Client: The target is a bacterial secondary thiamine-phosphate synthase enzyme.

Target sequence: MIHTRDQEIINITSEVEKMIKESKLQTGLINLSILHTSASLFVQENASEDVLLDISDFINTLVPQSSKYRHDLEGPDDMPAHIKSLITNSNLTFSVKNNTILLGRWQGIYLYEHRTGERTRAVILHLMGS

Starting minibinder: SPRYVIRVRKVYLARVESRRGRRYVLAAYLIPVQPADAAPDDPVGDGDDAMSVAEIERRVRAHFERVAAVLAQ

This is the structural model for those sequences.
């Protein structure tokens, strides 16, 4: 179970797996592309919440909202969110074999929301192969 | 309780056969990650970059239709 947090690391692995099954793709590639500059994607351990909590704490220490930025017209969390997105991923690519995504045993696929407040984020899953 | 819900949308799914008989699966899905109380048609993003789910779907579908045409050669 993933704790419901104010933080915005959201596991999307099962949705990706379901779409691969639905598509009937047997062998090929998938790509995930996030449509934002203030949210991002990453692969990380899915077995312990503490890993995600430690990552969140580290990233917030590295890129604090209290820093002065030239770009400040959209609130104190906007420029920090852009920087956090820059240092994480906007695209992830995975192999598919036998209608199954090739992930390590402990790998999960995550959406990382960097802004405060609630908003809708979109990821495109693209599949191609045979 | 989760703060977000995921309302996956199938945008494109085709089995494409080329003139030489090669067969491909080509698909695109949109994965909106929305606040639990958001309407399905709420805009994606915020402020200047907000875009409707329907507009995103139209653009992705049009692109993938062109890719399918290339594969069908």
């Amino acid at each position: 179970m993933i704790h419901t947090r104010d933080q915005e690391i959201i596991n999307i692995t099962s949705e990706v797996e379901k779409m691969i099954k639905e598509s009937k793709l047997q062998t090929g590639l998938i790509n995930l592309s996030i449509l934002h500059t203030s949210a991002s994607l990453f692969v990380q351990e899915n077995a312990s919440e503490d890993v995600l909590l430690d990552i969140s704490d580290f990233i917030n220490t590295l890129v604090p909202q209290s820093s002065k930025y030239r770009h400040d017209l959209e609130g104190p969390d906007d420029m920090p969110a852009h920087i956090k997105s820059l240092i994480t991923n906007s695209n992830l690519t995975f192999s598919v074999k036998n209608n199954t995504i090739l992930l390590g045993r402990w790998q999960g696929i995550y959406l990382y929301e960097h802004r405060t407040g609630e908003r809708t984020r979109a990821v495109i899953l693209h599949l191609m192969g045979s | 309780s989760p703060r977000y819900v995921i309302r996956v949308r199938k945008v494109y799914l085709a089995r494409v056969e080329s003139r030489r008989g090669r067969r491909y699966v080509l698909a695109a899905y949109l994965i909106p990650v929305q606040p639990a109380d958001a309407a399905p048609d709420d805009p994606v993003g915020d402020g200047d970059d907000a875009m409707s789910v329907a507009e995103i779907e139209r653009r992705v579908r049009a692109h993938f239709e062109r890719v399918a045409a290339v594969l069908a050669q």

Consultant: Every structure and binding effect here is computed rather than measured.

Client: The first round is A27L, in the binder's second strand. What happens?

Consultant: A27 rests against target L127 and shares a backbone hydrogen bond with it. The variant is far less likely to bind, by the model, and has no reliable placement. Leucine probably needs more room than the paired strands allow. The starting design remains the template.

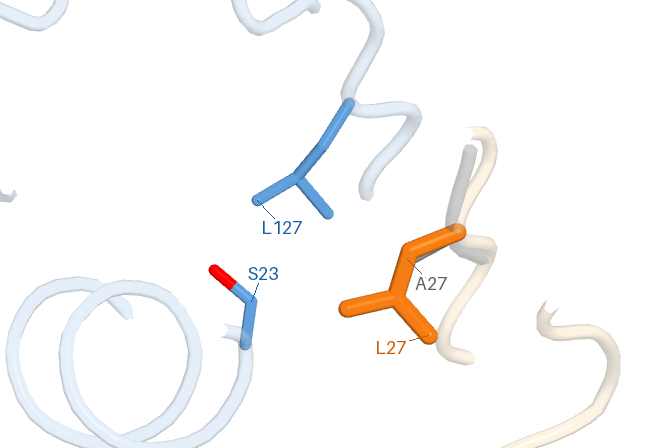
A27L near target S23 and L127, with the old side chain gray, the new one orange and target residues blue. Dashes in these pictures mark polar contacts in a single prediction; some don't hold up in repeat predictions, and the text doesn't count them.

Client: What about L30Y, along the same strand?

Consultant: L30 only grazes target A122, V123 and I124. The swap is predicted to be neutral. Tyrosine lies against A122 and I124, so there seems to be space for a ring but little reward for it. L30 stays.

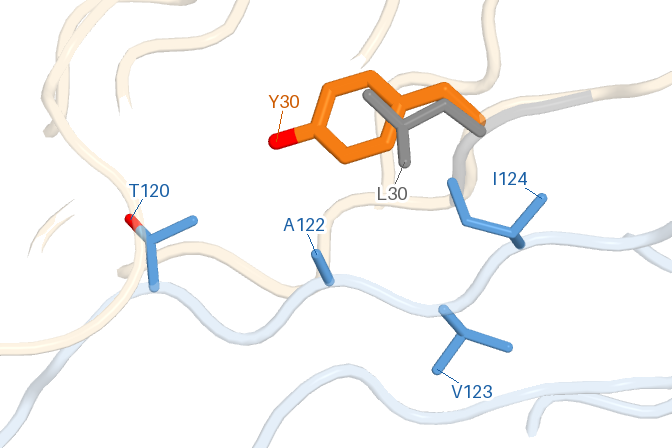
L30Y beside target T120, A122, V123 and I124.

Client: And F64M, in the binder's helix?

Consultant: F64 leans on target H126. Methionine comes out ahead in the prediction and joins the template. It touches the same histidine, so the contacts alone don't explain the gain; a slimmer, flexible side chain may fit more comfortably.

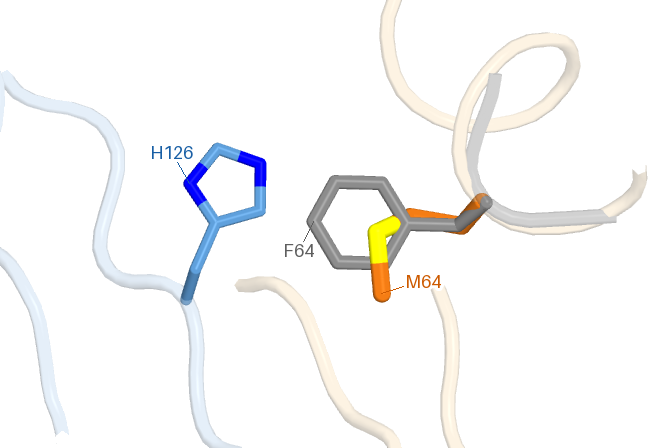
F64M next to target H126.

Client: How does reversing a charge with R3E fare?

Consultant: R3, in a loop, forms salt bridges with target D6, E8 and E118. The prediction is essentially unchanged. Glutamate gives up those bridges and just brushes target H3 and R5. Exposed charge pairs compete with water, which may explain why they seem dispensable. The template keeps R3.

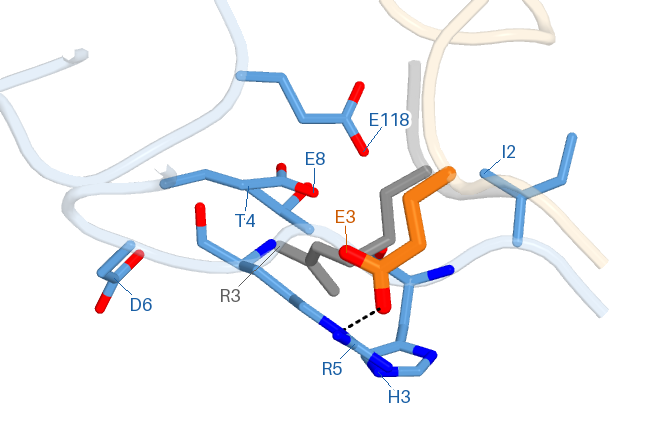
R3E with target H3, R5, D6, E8 and E118.

Client: What does I31Y do?

Consultant: I31, in the second strand, sits against target V123 and pairs with its backbone. The swap is predicted to destabilize the complex greatly and is dropped. Tyrosine keeps the pairing, adds contact with target E15, V16, M19 and L125, and hydrogen-bonds to the E15 backbone, while binder Y29 loses its packing against target E22. The extra contacts don't account for the result, though a bulky polar ring may strain this greasy site.

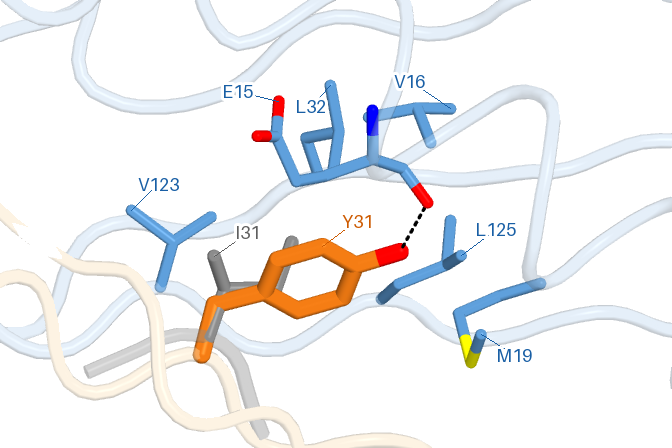
I31Y among target E15, V16, M19, V123 and L125.

Client: And R23S+I31L?

Consultant: R23 skims target G129 and S130, while I31 has its hold on V123. The pair falls far behind in the prediction, and neither is kept. No dependable arrangement emerges. The site may prefer isoleucine's shape, which suits a strand, but R23S could also be responsible.

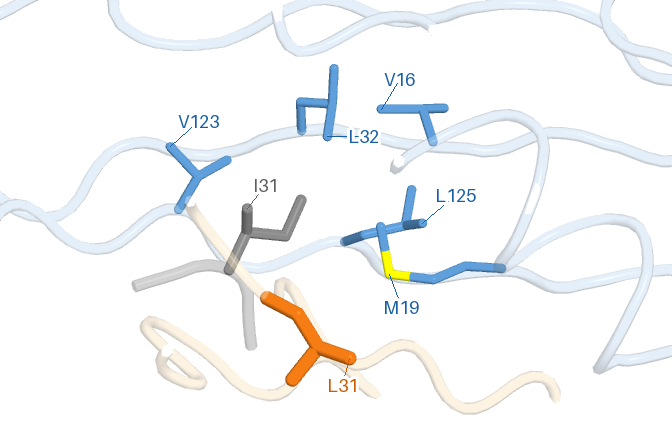
I31L, laid onto the earlier design's pose, near target V16, M19, V123 and L125.

Client: What about A27F?

Consultant: This replaces the alanine set against target L127. The variant is expected to be a much weaker binder, so A27 stays. As with leucine, the model cannot place it with confidence, which suggests a gap that takes only a small side chain.

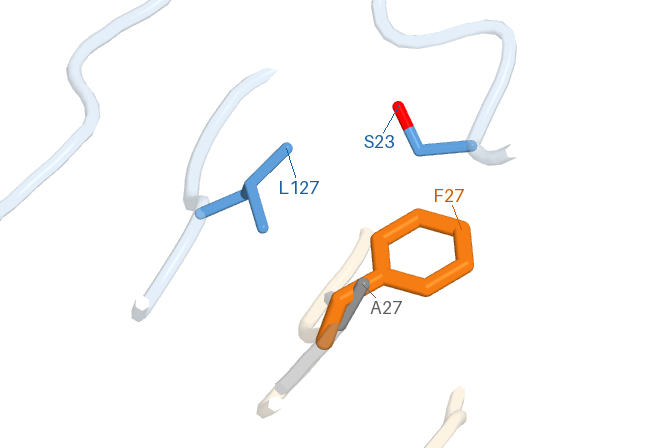
A27F near target S23 and L127.

Client: How does R15W+D46N do?

Consultant: R15, in the binder's first strand, lightly touches target S23 and K24. D46, in a loop, makes salt bridges with target R115 and R119. Together the swaps are predicted to be deleterious and are discarded. Tryptophan reaches target S130, while uncharged asparagine loses the bridges and hardly meets R119. The missing charge is a plausible cause, though the effects can't be separated.

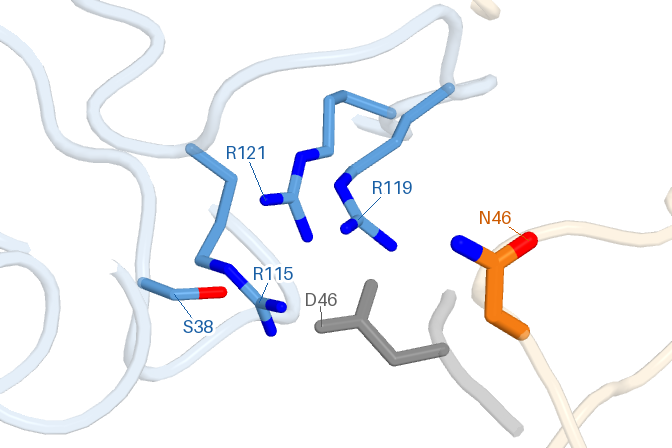
D46N facing target R115, R119 and R121.

Client: And I6R+D37L?

Consultant: I6, in the first strand, lies against target E15, and loop residue D37 sits near the like-charged target E118. By the model, binding becomes much less likely, and the template is unchanged. The binder shifts, neither new residue holds a lasting contact, and binder R3, Y4 and V8 lose their links to target E118, E8 and E15. Those losses cluster around position 6, hinting at the arginine without isolating it.

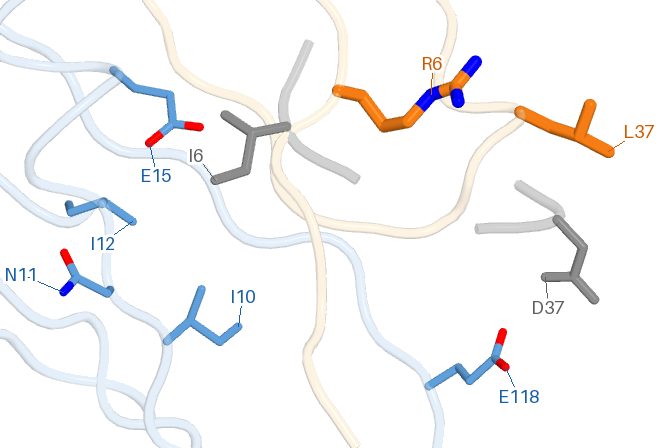
I6R+D37L with target I10, I12, E15 and E118.

Client: What comes of V25I+A50R?

Consultant: V25, in the second strand, touches target L25 and S130 and pairs with the G129 backbone. A50, in a loop, has no regular partner on the target. The combination is predicted to stabilize the complex, and both swaps enter the template. Isoleucine retains L25 and G129, arginine stays clear of the target, and binder D42 gains a hydrogen bond to target T120. Isoleucine may cover L25 better, but neither swap can claim the gain alone.

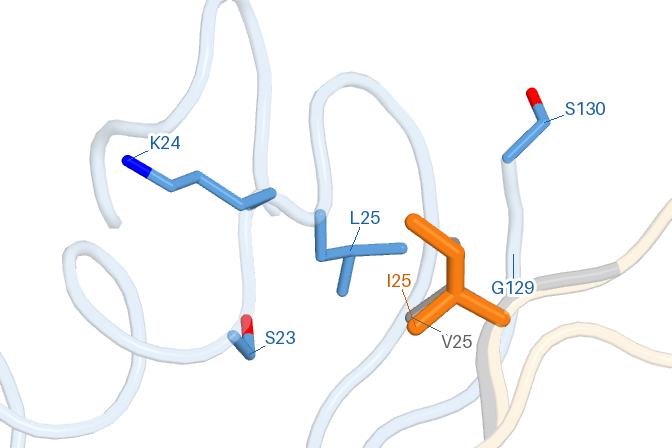
V25I beside target K24, L25, G129 and S130.

Client: What happens with Y29L?

Consultant: Y29, mid-strand, nestles against target M19, E22, L125 and L127. It hydrogen-bonds to E22 and the M19 backbone, and its own backbone pairs with L125. Leucine comes out far behind in the prediction and is set aside. It keeps the pairing and touches M19 and L125, but loses E22, L127 and the side-chain hydrogen bonds. Tyrosine's reach and polar tip both appear to matter.

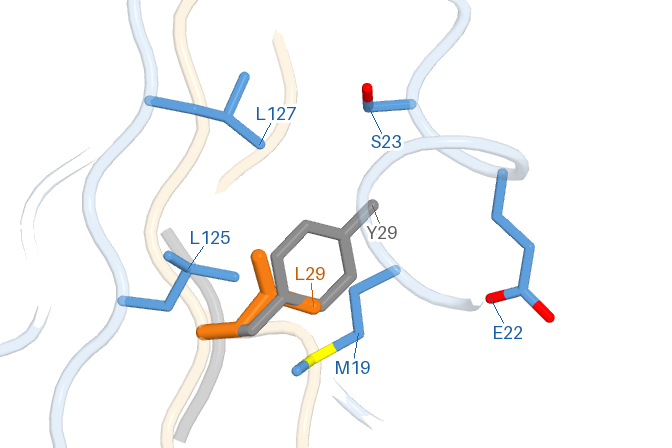
Y29L among target M19, E22, L125 and L127.

Client: And its neighbor, with A28I?

Consultant: A28 has only slight contact with target L125 and H126. The swap is predicted to be strongly deleterious, so alanine remains. Isoleucine presses on target I124 and H126, but binder V60 loses I124 and the D42 bond to target T120 disappears. The larger side chain may wedge the binder's helix away.

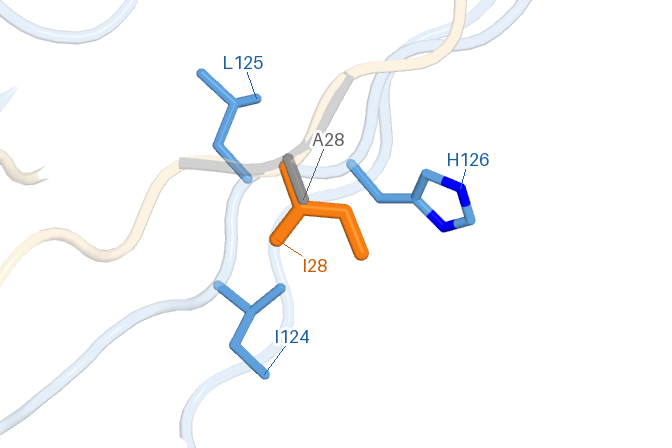
A28I against target I124, L125 and H126.

Client: How about L13H?

Consultant: L13, in the first strand, rests on target S23. The model finds binding about as likely as before. Histidine keeps that contact and adds a hydrogen bond to the S23 backbone, perhaps only replacing one made with water. The template retains leucine.

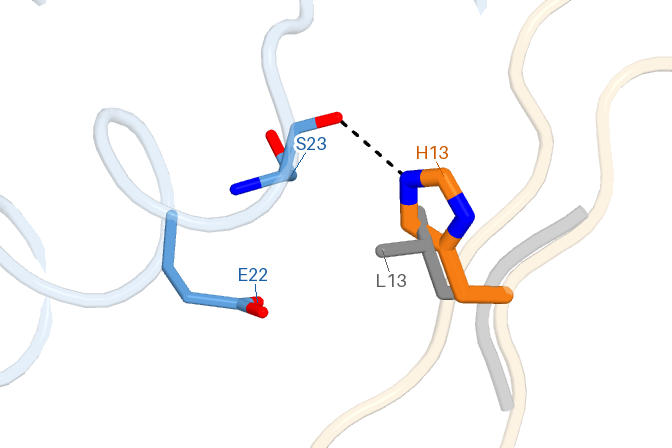
L13H near target E22 and S23.

Client: What does P32L do?

Consultant: P32, in the second strand, makes glancing contact with target R121 and A122. The variant is expected to be a stronger binder and becomes the template. Leucine settles onto A122, and binder Q34 replaces D42 in hydrogen-bonding to target T120, though binder Y4 and I31 lose some packing. Proline lacks a backbone NH and fits strands poorly, so removing it may help as much as the new contact.

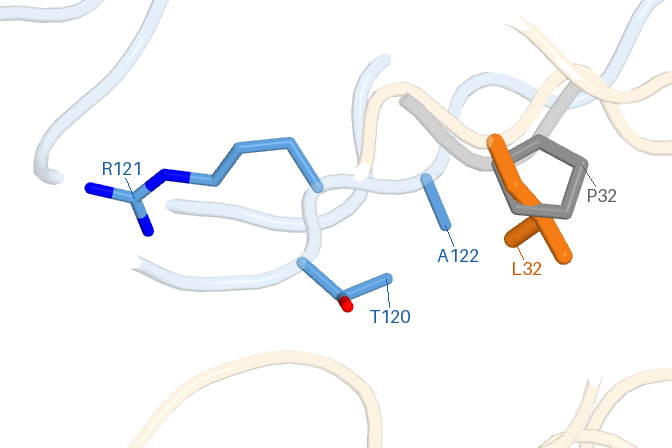
P32L beside target T120, R121 and A122.

Client: And P2R?

Consultant: P2, at the binder's tip, has no consistent contact with the target. Arginine is predicted to be neutral and isn't adopted. It lies against target E8 and hydrogen-bonds to it through the backbone, but this end is probably too loose for that to count.

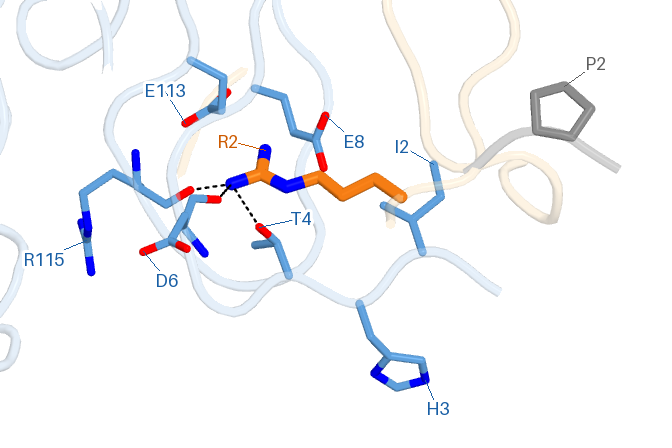
P2R, with the old binder laid onto the new pose, near target D6, E8 and E113.

Client: What about M64T?

Consultant: M64 lies against target H126. Threonine comes out level in the prediction, so methionine stays. A hydrogen bond to H126 replaces the packing. With phenylalanine behind methionine earlier, this site seems to accept either kind of contact from a less bulky residue.

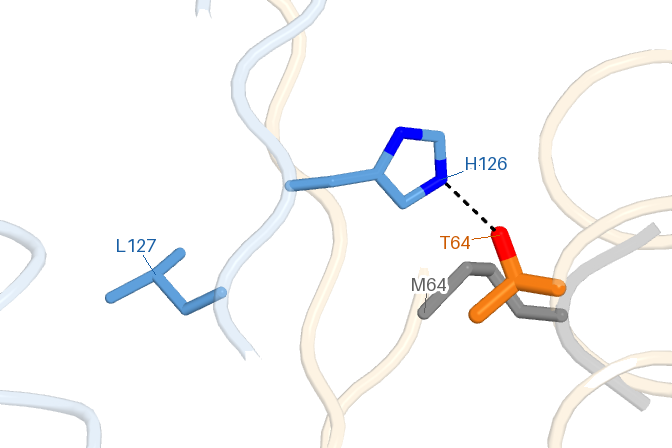
M64T next to target H126 and L127.

Client: And Y29K+V33I?

Consultant: Y29 spans target M19, E22, L125 and L127. V33 touches target I10 and L111 and pairs with the R121 backbone. The pair is predicted to destabilize the complex and is not kept. Backbone pairing survives, and lysine forms a salt bridge with E22 and a hydrogen bond to the M19 backbone, but its side chain misses L125 and L127. I33 loses I10. Polar contacts may not make up for the ring, although V33I could share the blame.

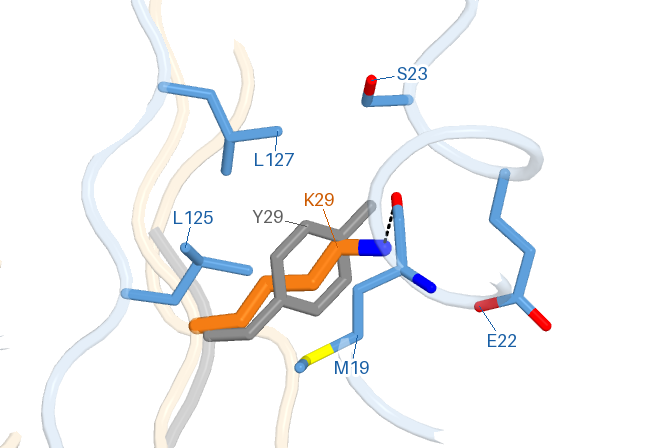
Y29K among target M19, E22, L125 and L127.

Client: Which design is best overall?

Consultant: The one with V25I+P32L+A50R+F64M, which is far more likely to bind than the start, by the model, and has a confidently predicted interface.

Its sequence: SPRYVIRVRKVYLARVESRRGRRYILAAYLILVQPADAAPDDPVGDGDDRMSVAEIERRVRAHMERVAAVLAQ

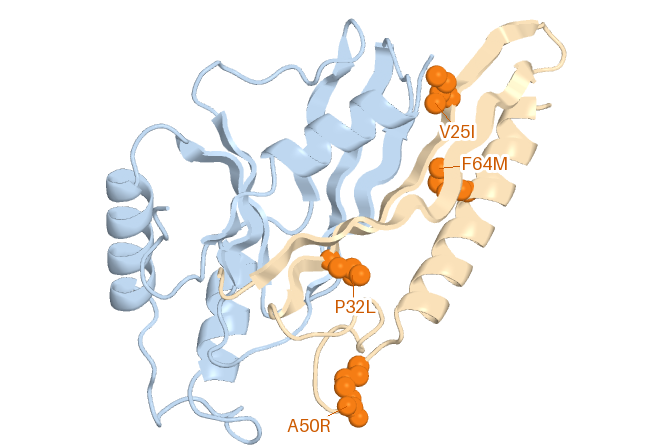
The final complex, with the target pale blue, the binder pale orange and side chains that differ from the start as orange spheres.

Client: So what does this target want from a binder?

Consultant: The predictions favor a strand that pairs through binder positions 25, 27, 29, 31 and 33 with the backbone of target G129, L127, L125, V123 and R121. Along it, they favor alanine at 27 and 28, tyrosine at 29 to combine hydrophobic packing with a hydrogen bond to target E22, isoleucine at 31, and leucine over proline at 32. The best design also has branched hydrophobic residues at 25 and 33, and methionine at 64 against target H126, where threonine does about as well.

On less direct evidence, they favor keeping binder I6 hydrophobic and D46 acidic, opposite target R115 and R119. Extra contacts at binder positions 2, 13 and 30 bring no predicted gain. The things to avoid are bulk at 27, 28 and 31, and giving up the tyrosine at 29.